A binder for this EF-hand domain-containing protein from Gammaproteobacteria faces a mixed chemical problem. The site spans helices and loops, and sets aromatic side chains among acidic ones. Covering an aromatic ring releases ordered water, but covering a carboxylate is costly unless the binder replaces the water with a polar partner.

The target sequence was: MYRVTLVCKGLNHSVGSKVSNYILEEFKEHRNWHINPQCKWLNNILKFTSETDFDDDGQATLDEFGDCLVACVEDYCDSKITIESVEKVGRGI

The binder, a nanobody (VHH) of 113 residues, started as: EVQLVESGGGVVQPGGSLRLSCVASRILTSDDMMAWYRQTPGNQRDWLATIGRNDRLYYADSVKGRFTVSRDNAKNTVYLQMNSLRPEDTALYYCRDLDYNYWGQGTLVTVSS

Predicted structure:
């Protein structure tokens, strides 16, 4: 199992908390191949984590997060998403 | 609602090959996330392989080099080519649509001498 941590910068501070709540809800309800999703807005940074069976370079998680962001932010072109870390975790069993 | 139908399972000797098919009731594109799992009695389903966006491929260590996932979007079909089969590959094999979290009914593969 792989834990991916994403960092998104450049979102408008007025929408950050809403965006974080939307993304967390979307992953919990509709993207359940992601385990233990967390999304926090702090200091104008959106930080997302989740765990998957297979995403060993973080790209699949980045793609899913980006789709959620596009769905809820009108001008996301100014935002920048980076993969902060990918860790092999738990019993990747 | 999406329906997935697996086929191609059967009985094969160790070292043999099988190709499994999964036909989806919806149009598949290179943006769709599709996966194969297997399950033995009394155990959880084990992830085997994923074909993701732009046909990016992922494999579990236990099958890497022996199994190949692919798809033919013109036929709405995902394949699992299984080579060098071993008795421990005996299981019920499932196709999963990751985007909608739908599972097929499974197709049985038995590897025995």
């Amino acid at each position: 199992m792989y834990r991916v941590t994403l960092v998104c910068k450049g979102l408008n501070h007025s929408v950050g908390s809403k965006v974080s709540n939307y993304i967390l809800e979307e992953f919990k309800e509709h993207r359940n191949w992601h385990i233990n999703p967390q999304c926090k807005w702090l200091n104008n940074i959106l930080k997302f984590t989740s765990e998957t069976d297979f995403d060993d370079d973080g790209q699949a998680t980045l793609d899913e997060f980006g789709d959620c962001l596009v769905a809820c932010v009108e001008d996301y072109c100014d935002s920048k998403i980076t993969i902060e870390s990918v860790e092999k975790v738990g019993r990747g069993i | 609602e999406v329906q997935l139908v697996e086929s191609g399972g059967g009985v094969v000797q160790p070292g043999g090959s099988l190709r499994l098919s999964c036909v989806a009731s919806r149009i598949l594109t290179s943006d769709d996330m599709m996966a194969w799992y297997r399950q033995t009695p009394g155990n959880q389903r084990d992830w085997l392989a994923t074909i993701g966006r732009n046909d990016r491929l992922y494999y579990a260590d236990s099958v890497k080099g022996r199994f190949t996932v692919s798809r033919d979007n013109a036929k709405n079909t995902v394949y699992l080519q299984m080579n060098s089969l071993r008795p421990e590959d005996t299981a019920l094999y499932y196709c999963r649509d990751l985007d909608y979290n739908y599972w097929g009914q499974g197709t049985l593969v038995t590897v025995s001498s």

Residues are numbered sequentially along each chain, not by an antibody scheme. All structures and effects on binding described here were computed, not measured.

In the starting model, binder Met33, Trp47, Thr50, Tyr58 and Leu98 gathered around target Phe54, with Met33 and Leu98 also reaching target Trp33. Binder Arg53 formed salt bridges with target Glu64 and Asp67. Each trial made one substitution in the running best, initially this starting design.

## Trial 1: T50W

When T50W was introduced into the running best, predicted binding was greatly weakened. Binder Thr50, in CDR2, had rested against target Phe54, but the tryptophan variant could not be placed on the target with confidence. A large, rigid indole may not have fitted the space.

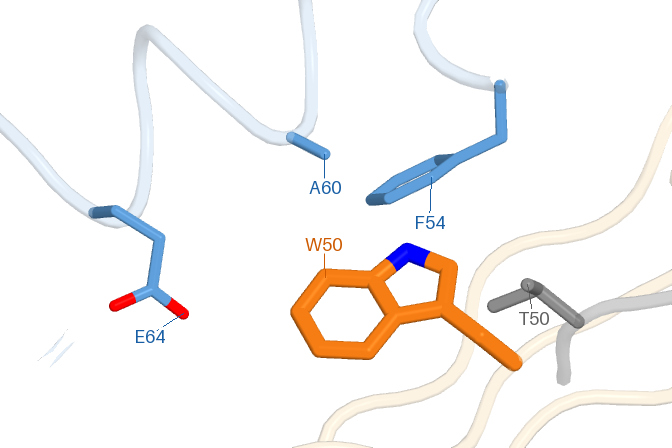
T50W beside target Phe54, Ala60 and Glu64, with the old side chain gray, the new one orange and target residues blue. In every panel, a dashed line is a polar contact in that particular model; the text goes by what most predictions agree on, which may be fewer bonds.

## Trial 2: T50R

T50R made predicted binding much weaker. The small threonine next to target Phe54 became a long, charged residue, and again no reliable arrangement emerged. A guanidinium group is costly to strip of water, which plausibly counted against it here.

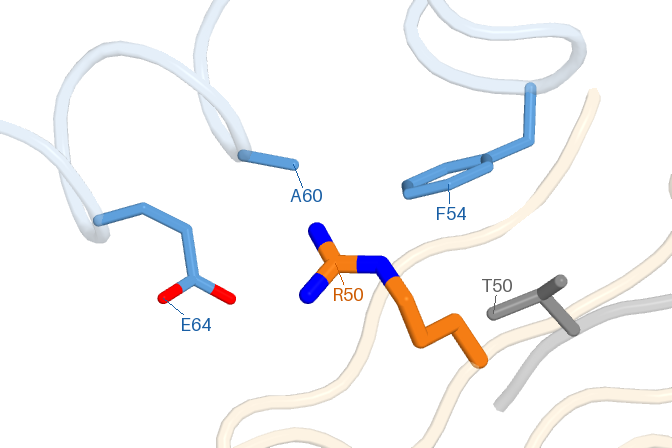
T50R with target Phe54, Ala60 and Glu64.

## Trial 3: M33P

Introducing M33P, in CDR1, gave a large improvement in predicted binding. Binder Met33 had lain against target Trp33 and Phe54, whereas proline only grazed Trp33, and the nanobody shifted on the target. Binder Tyr37 gained packing against target Asp53, while binder Trp47 lost it. Binder Arg53 left target Asp63 and Asp67 and settled against target Arg31, despite their like charges.

Proline restricts the backbone and takes little room, so the benefit may have come from loop shape or the new seating. M33P was carried forward.

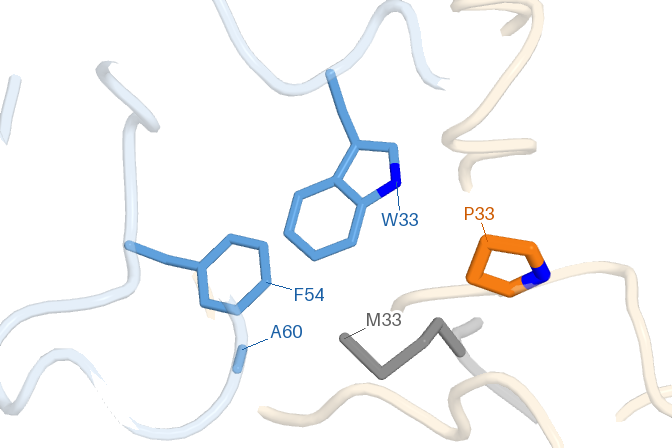
M33P with target Trp33, Phe54 and Ala60.

## Trial 4: Y58A

With Y58A in the running best, modelled binding was greatly weakened. In the shifted complex, binder Tyr58 of CDR2 had covered target Gln59 and Ala60 and hydrogen-bonded to target Asp63. Alanine offered neither ring nor hydroxyl, and the binder's placement became uncertain, suggesting that tyrosine helped anchor it on this helix.

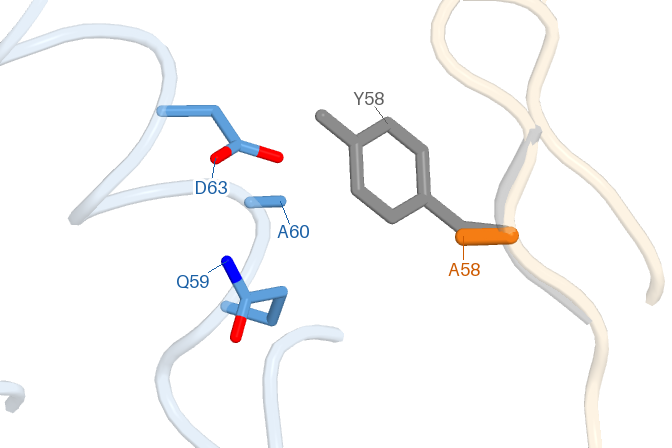
Y58A, laid onto the earlier design's pose, with target Gln59, Ala60 and Asp63.

## Trial 5: T50I

T50I made predicted binding essentially no different. Isoleucine extended the threonine's contact with target Phe54 to target Trp33, as suits a nonpolar side chain. Nearby hydrogen bonds were reshuffled: binder Arg53 gained one to the backbone of target His30, while binder Asp99 lost one to target Trp33. Gains and losses may have cancelled, and Thr50 stayed.

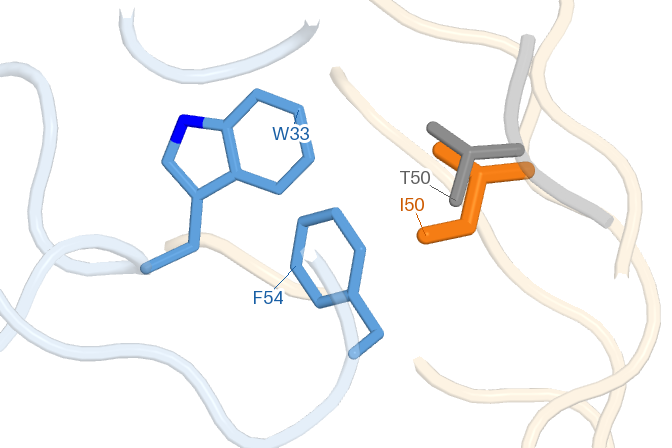
T50I with target Trp33 and Phe54.

## Trial 6: T50R

Introducing T50R, now alongside binder Pro33, brought a steep decline in predicted binding. Arginine kept the contact with target Phe54 and added a salt bridge to target Glu64. However, binder Arg53 came away from target Arg31, and binder Asp99 lost its hydrogen bond to target Trp33. The new ion pair apparently could not repay those disturbances and the cost of placing charge beside an aromatic ring.

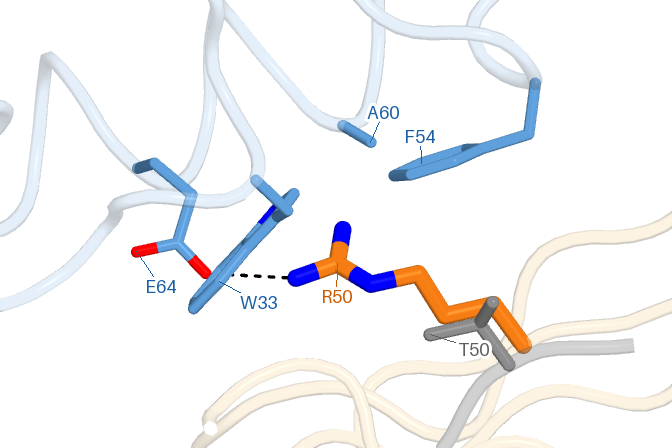
T50R with target Trp33, Phe54, Ala60 and Glu64.

## Trial 7: L98M

When L98M was introduced into CDR3, predicted binding was improved. Methionine lay against target Trp33 and Phe54, just as leucine had, while binder Thr50 slipped back from Phe54. The contacts alone did not explain the gain, though an unbranched chain with a polarizable sulfur may have fitted the rings more closely. L98M joined M33P in the running best.

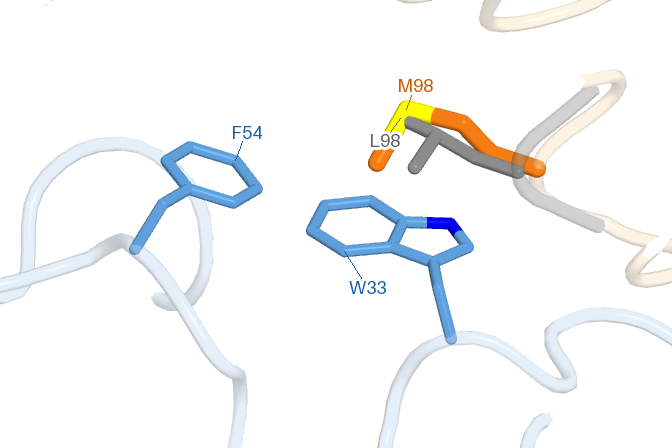
L98M with target Trp33 and Phe54.

## Trial 8: Y58A

Y58A, retried with binder Met98 present, made expected binding far weaker. The tyrosine had still been touching target Ala60 and hydrogen-bonding to target Asp63. Without it, there was once more no trustworthy model of the complex, so Met98 evidently could not compensate.

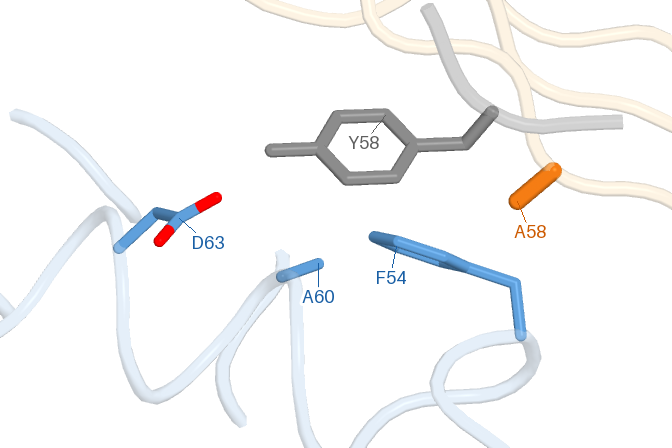
Y58A with target Phe54, Ala60 and Asp63.

## Trial 9: Y58F

Introducing Y58F produced a large drop in predicted binding. Phenylalanine stayed on target Ala60 and reached target Phe54, but could not hydrogen-bond to target Asp63. Binder Arg56 also lost its contact with Asp63 and its salt bridge to target Asp67, and new contacts from CDR3 did not offset the losses. Since only a hydroxyl had been removed, that group probably helped position CDR2 on the acidic helix.

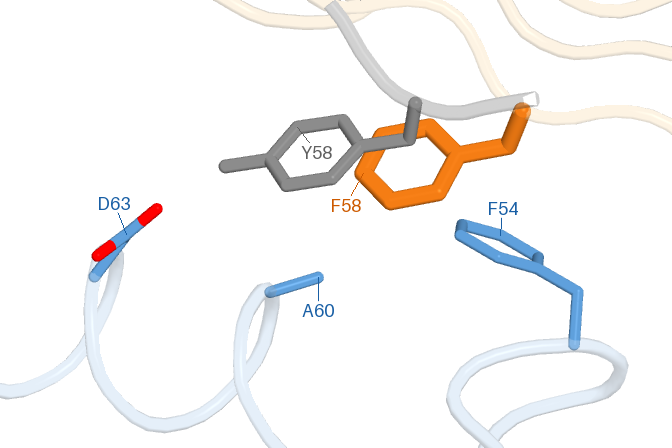
Y58F with target Phe54, Ala60 and Asp63.

## Trial 10: R53N

With R53N introduced into CDR2, computed binding was greatly weakened. Binder Arg53 had lain along target Arg31 and Glu64, forming a salt bridge with the latter. The shorter, neutral asparagine touched target Asp63 instead, and binder Tyr37 lost its hydrogen bond and packing with target Asp53. Removing the ion pair seems to have unsettled distant parts of the interface.

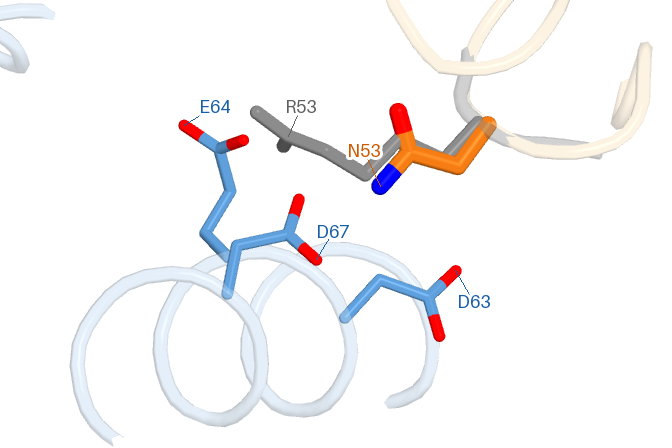
R53N with target Asp63, Glu64 and Asp67, the old binder laid onto the new pose.

## Trial 11: T50M

T50M made predicted binding stronger. By now binder Thr50 only brushed target Phe54, whereas methionine packed against both Phe54 and target Trp33. Isoleucine had reached the same rings without benefit, although before L98M was present. Methionine may have offered the useful combination of reach, flexibility and no charge. T50M was kept along with M33P and L98M.

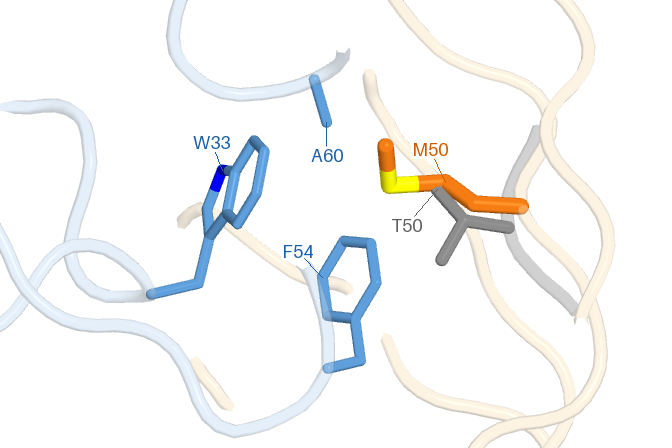
T50M with target Trp33, Phe54 and Ala60.

## Trial 12: R56K

Introducing R56K, in CDR2, gave no real shift in predicted binding. Binder Arg56 had leaned on target Asp63 and paired with target Asp67; lysine kept the first contact and moved its salt bridge to Asp63. Either cation apparently suited this pair of carboxylates, and Arg56 remained.

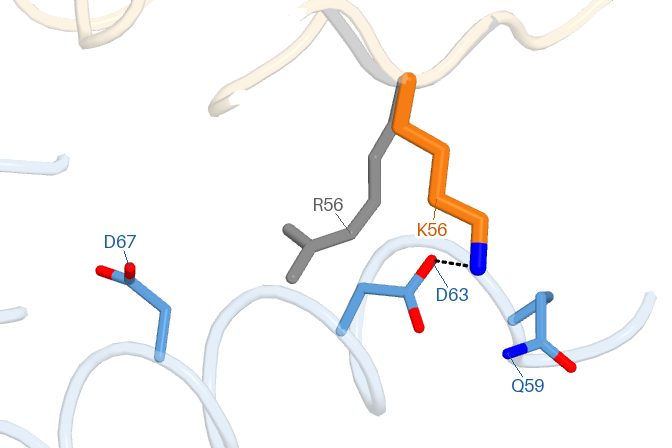
R56K with target Gln59, Asp63 and Asp67.

## Trial 13: D99N

When D99N was introduced into CDR3, predicted binding was weakened. Binder Asp99 had sat close to target Glu64, a like charge, but had also touched target His30 and hydrogen-bonded to target Asn32 and Trp33. Asparagine removed the charge conflict and kept the backbone bonds to Asn32, yet lost His30 and Trp33. The carboxylate's interactions were probably worth more than the repulsion cost.

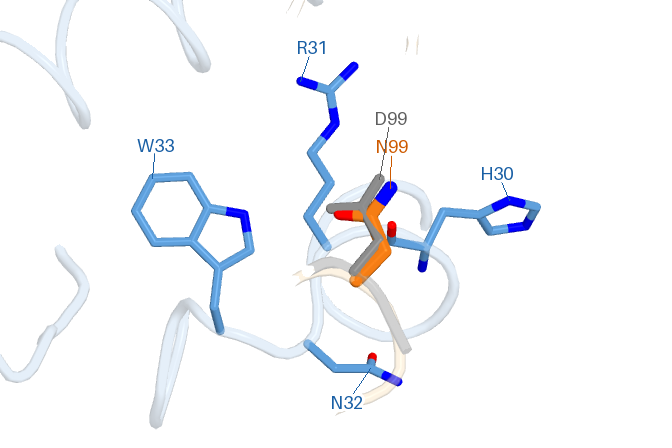
D99N with target His30, Arg31, Asn32 and Trp33.

## Trial 14: Y58E

Y58E made modelled binding weaker. Glutamate gave up the tyrosine's packing on target Gln59 and Ala60, and replaced its hydrogen bond to target Asp63 with a likely repulsion. The contacts did not explain why the penalty was milder than with alanine or phenylalanine, which were tested in earlier backgrounds.

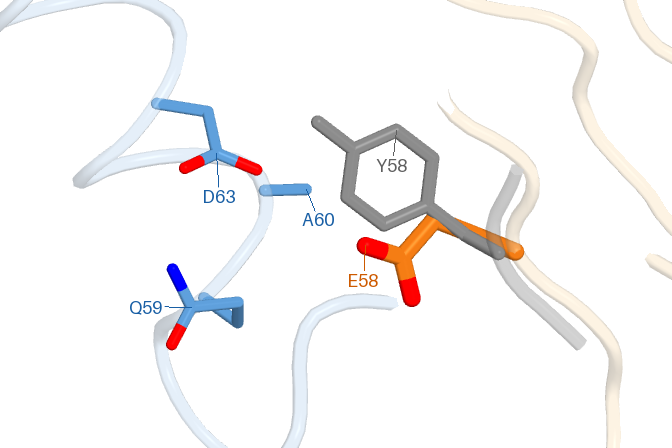
Y58E with target Gln59, Ala60 and Asp63.

## Trial 15: R53Y

Introducing R53Y led to a sharp decline in predicted binding. Tyrosine preserved the arginine's packing against target Arg31 and Glu64, but not its salt bridge. Binder Asp99 also lost a backbone hydrogen bond with target Asn32 and its bond to target Trp33. Filling the space was apparently no substitute for supplying a positive charge.

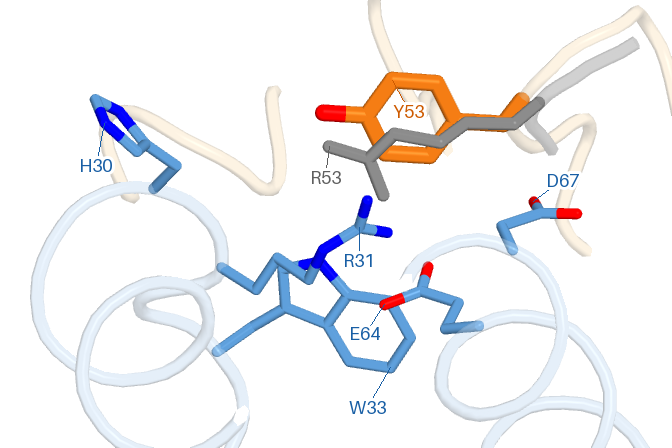
R53Y with target His30, Arg31, Trp33, Glu64 and Asp67.

## Trial 16: Y100S

With Y100S introduced into CDR3, expected binding was left essentially unchanged. Binder Tyr100 had only skimmed target Asn32, and serine made no lasting contact. The ring seemed to contribute little at this edge of the interface, and the running best kept Tyr100.

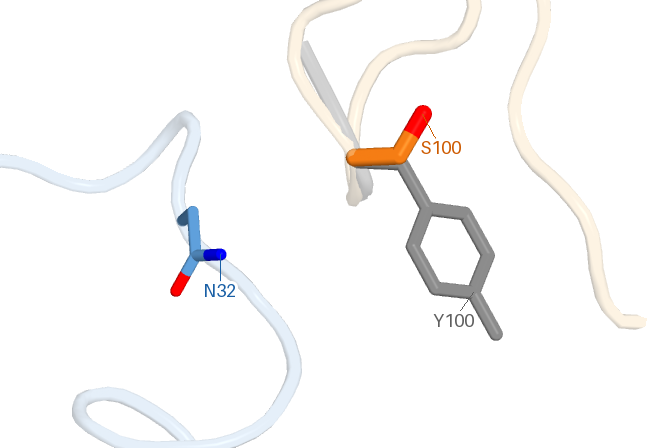
Y100S with target Asn32.

## Trial 17: R53S

R53S made predicted binding weaker. Serine lost the arginine's packing on target Arg31 and its salt bridge to target Glu64, making only glancing contact with Glu64 and target Asp67. All three neutral replacements thus pointed to the value of the ion pair. Serine cost the least, perhaps because the surrounding contacts survived.

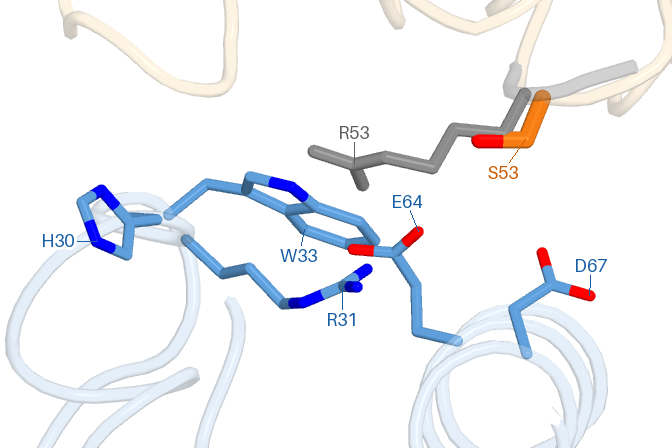
R53S with target His30, Arg31, Trp33, Glu64 and Asp67.

## Trial 18: P33M

Introducing P33M, which restored the starting residue, gave a decline in predicted binding. Methionine packed on target Trp33 and Glu64, where proline had scarcely reached Trp33. But binder Met50 lost contact with that tryptophan, and binder Arg53 with target Arg31. The larger residue seemed to make its contacts at its neighbours' expense.

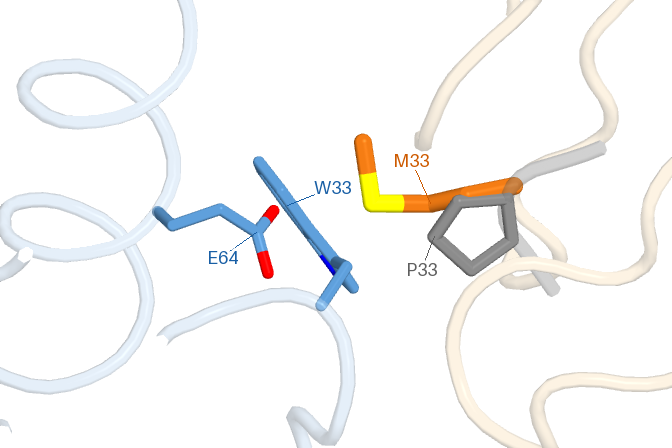
P33M with target Trp33 and Glu64.

## What the target wants

The overall best design came from trial 11 and carried M33P, T50M and L98M. Its interface was modelled with confidence, and its predicted binding was far better than that of the start.

Its sequence was: EVQLVESGGGVVQPGGSLRLSCVASRILTSDDPMAWYRQTPGNQRDWLAMIGRNDRLYYADSVKGRFTVSRDNAKNTVYLQMNSLRPEDTALYYCRDMDYNYWGQGTLVTVSS

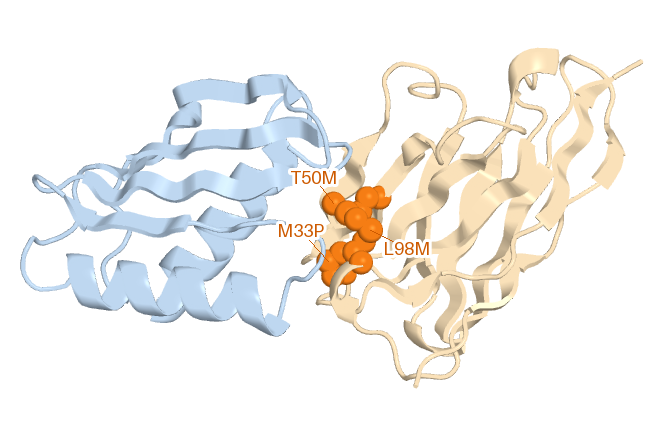
The final complex, with the target pale blue, the binder pale orange and side chains that differ from the start as orange spheres.

The predictions favored flexible, nonpolar side chains over target Trp33 and Phe54, with methionine at binder positions 50 and 98 and a compact proline at 33. Binder Trp47 also covered Phe54, while binder Tyr37 and Arg96 engaged target Asp53, though these three were never varied.

Along the acidic helix, the models preferred specific partners from the binder: arginine at 53 for target Glu64, tyrosine at 58 for packing and a hydrogen bond to target Asp63, and either arginine or lysine at 56. Aspartate at binder position 99 was favored for engaging target His30, Asn32 and Trp33, while position 100 tolerated serine.

The changes to avoid, by these predictions, were tryptophan or arginine at binder position 50, methionine at 33, neutral residues at 53 or 99, and any loss of the ring or hydroxyl at 58.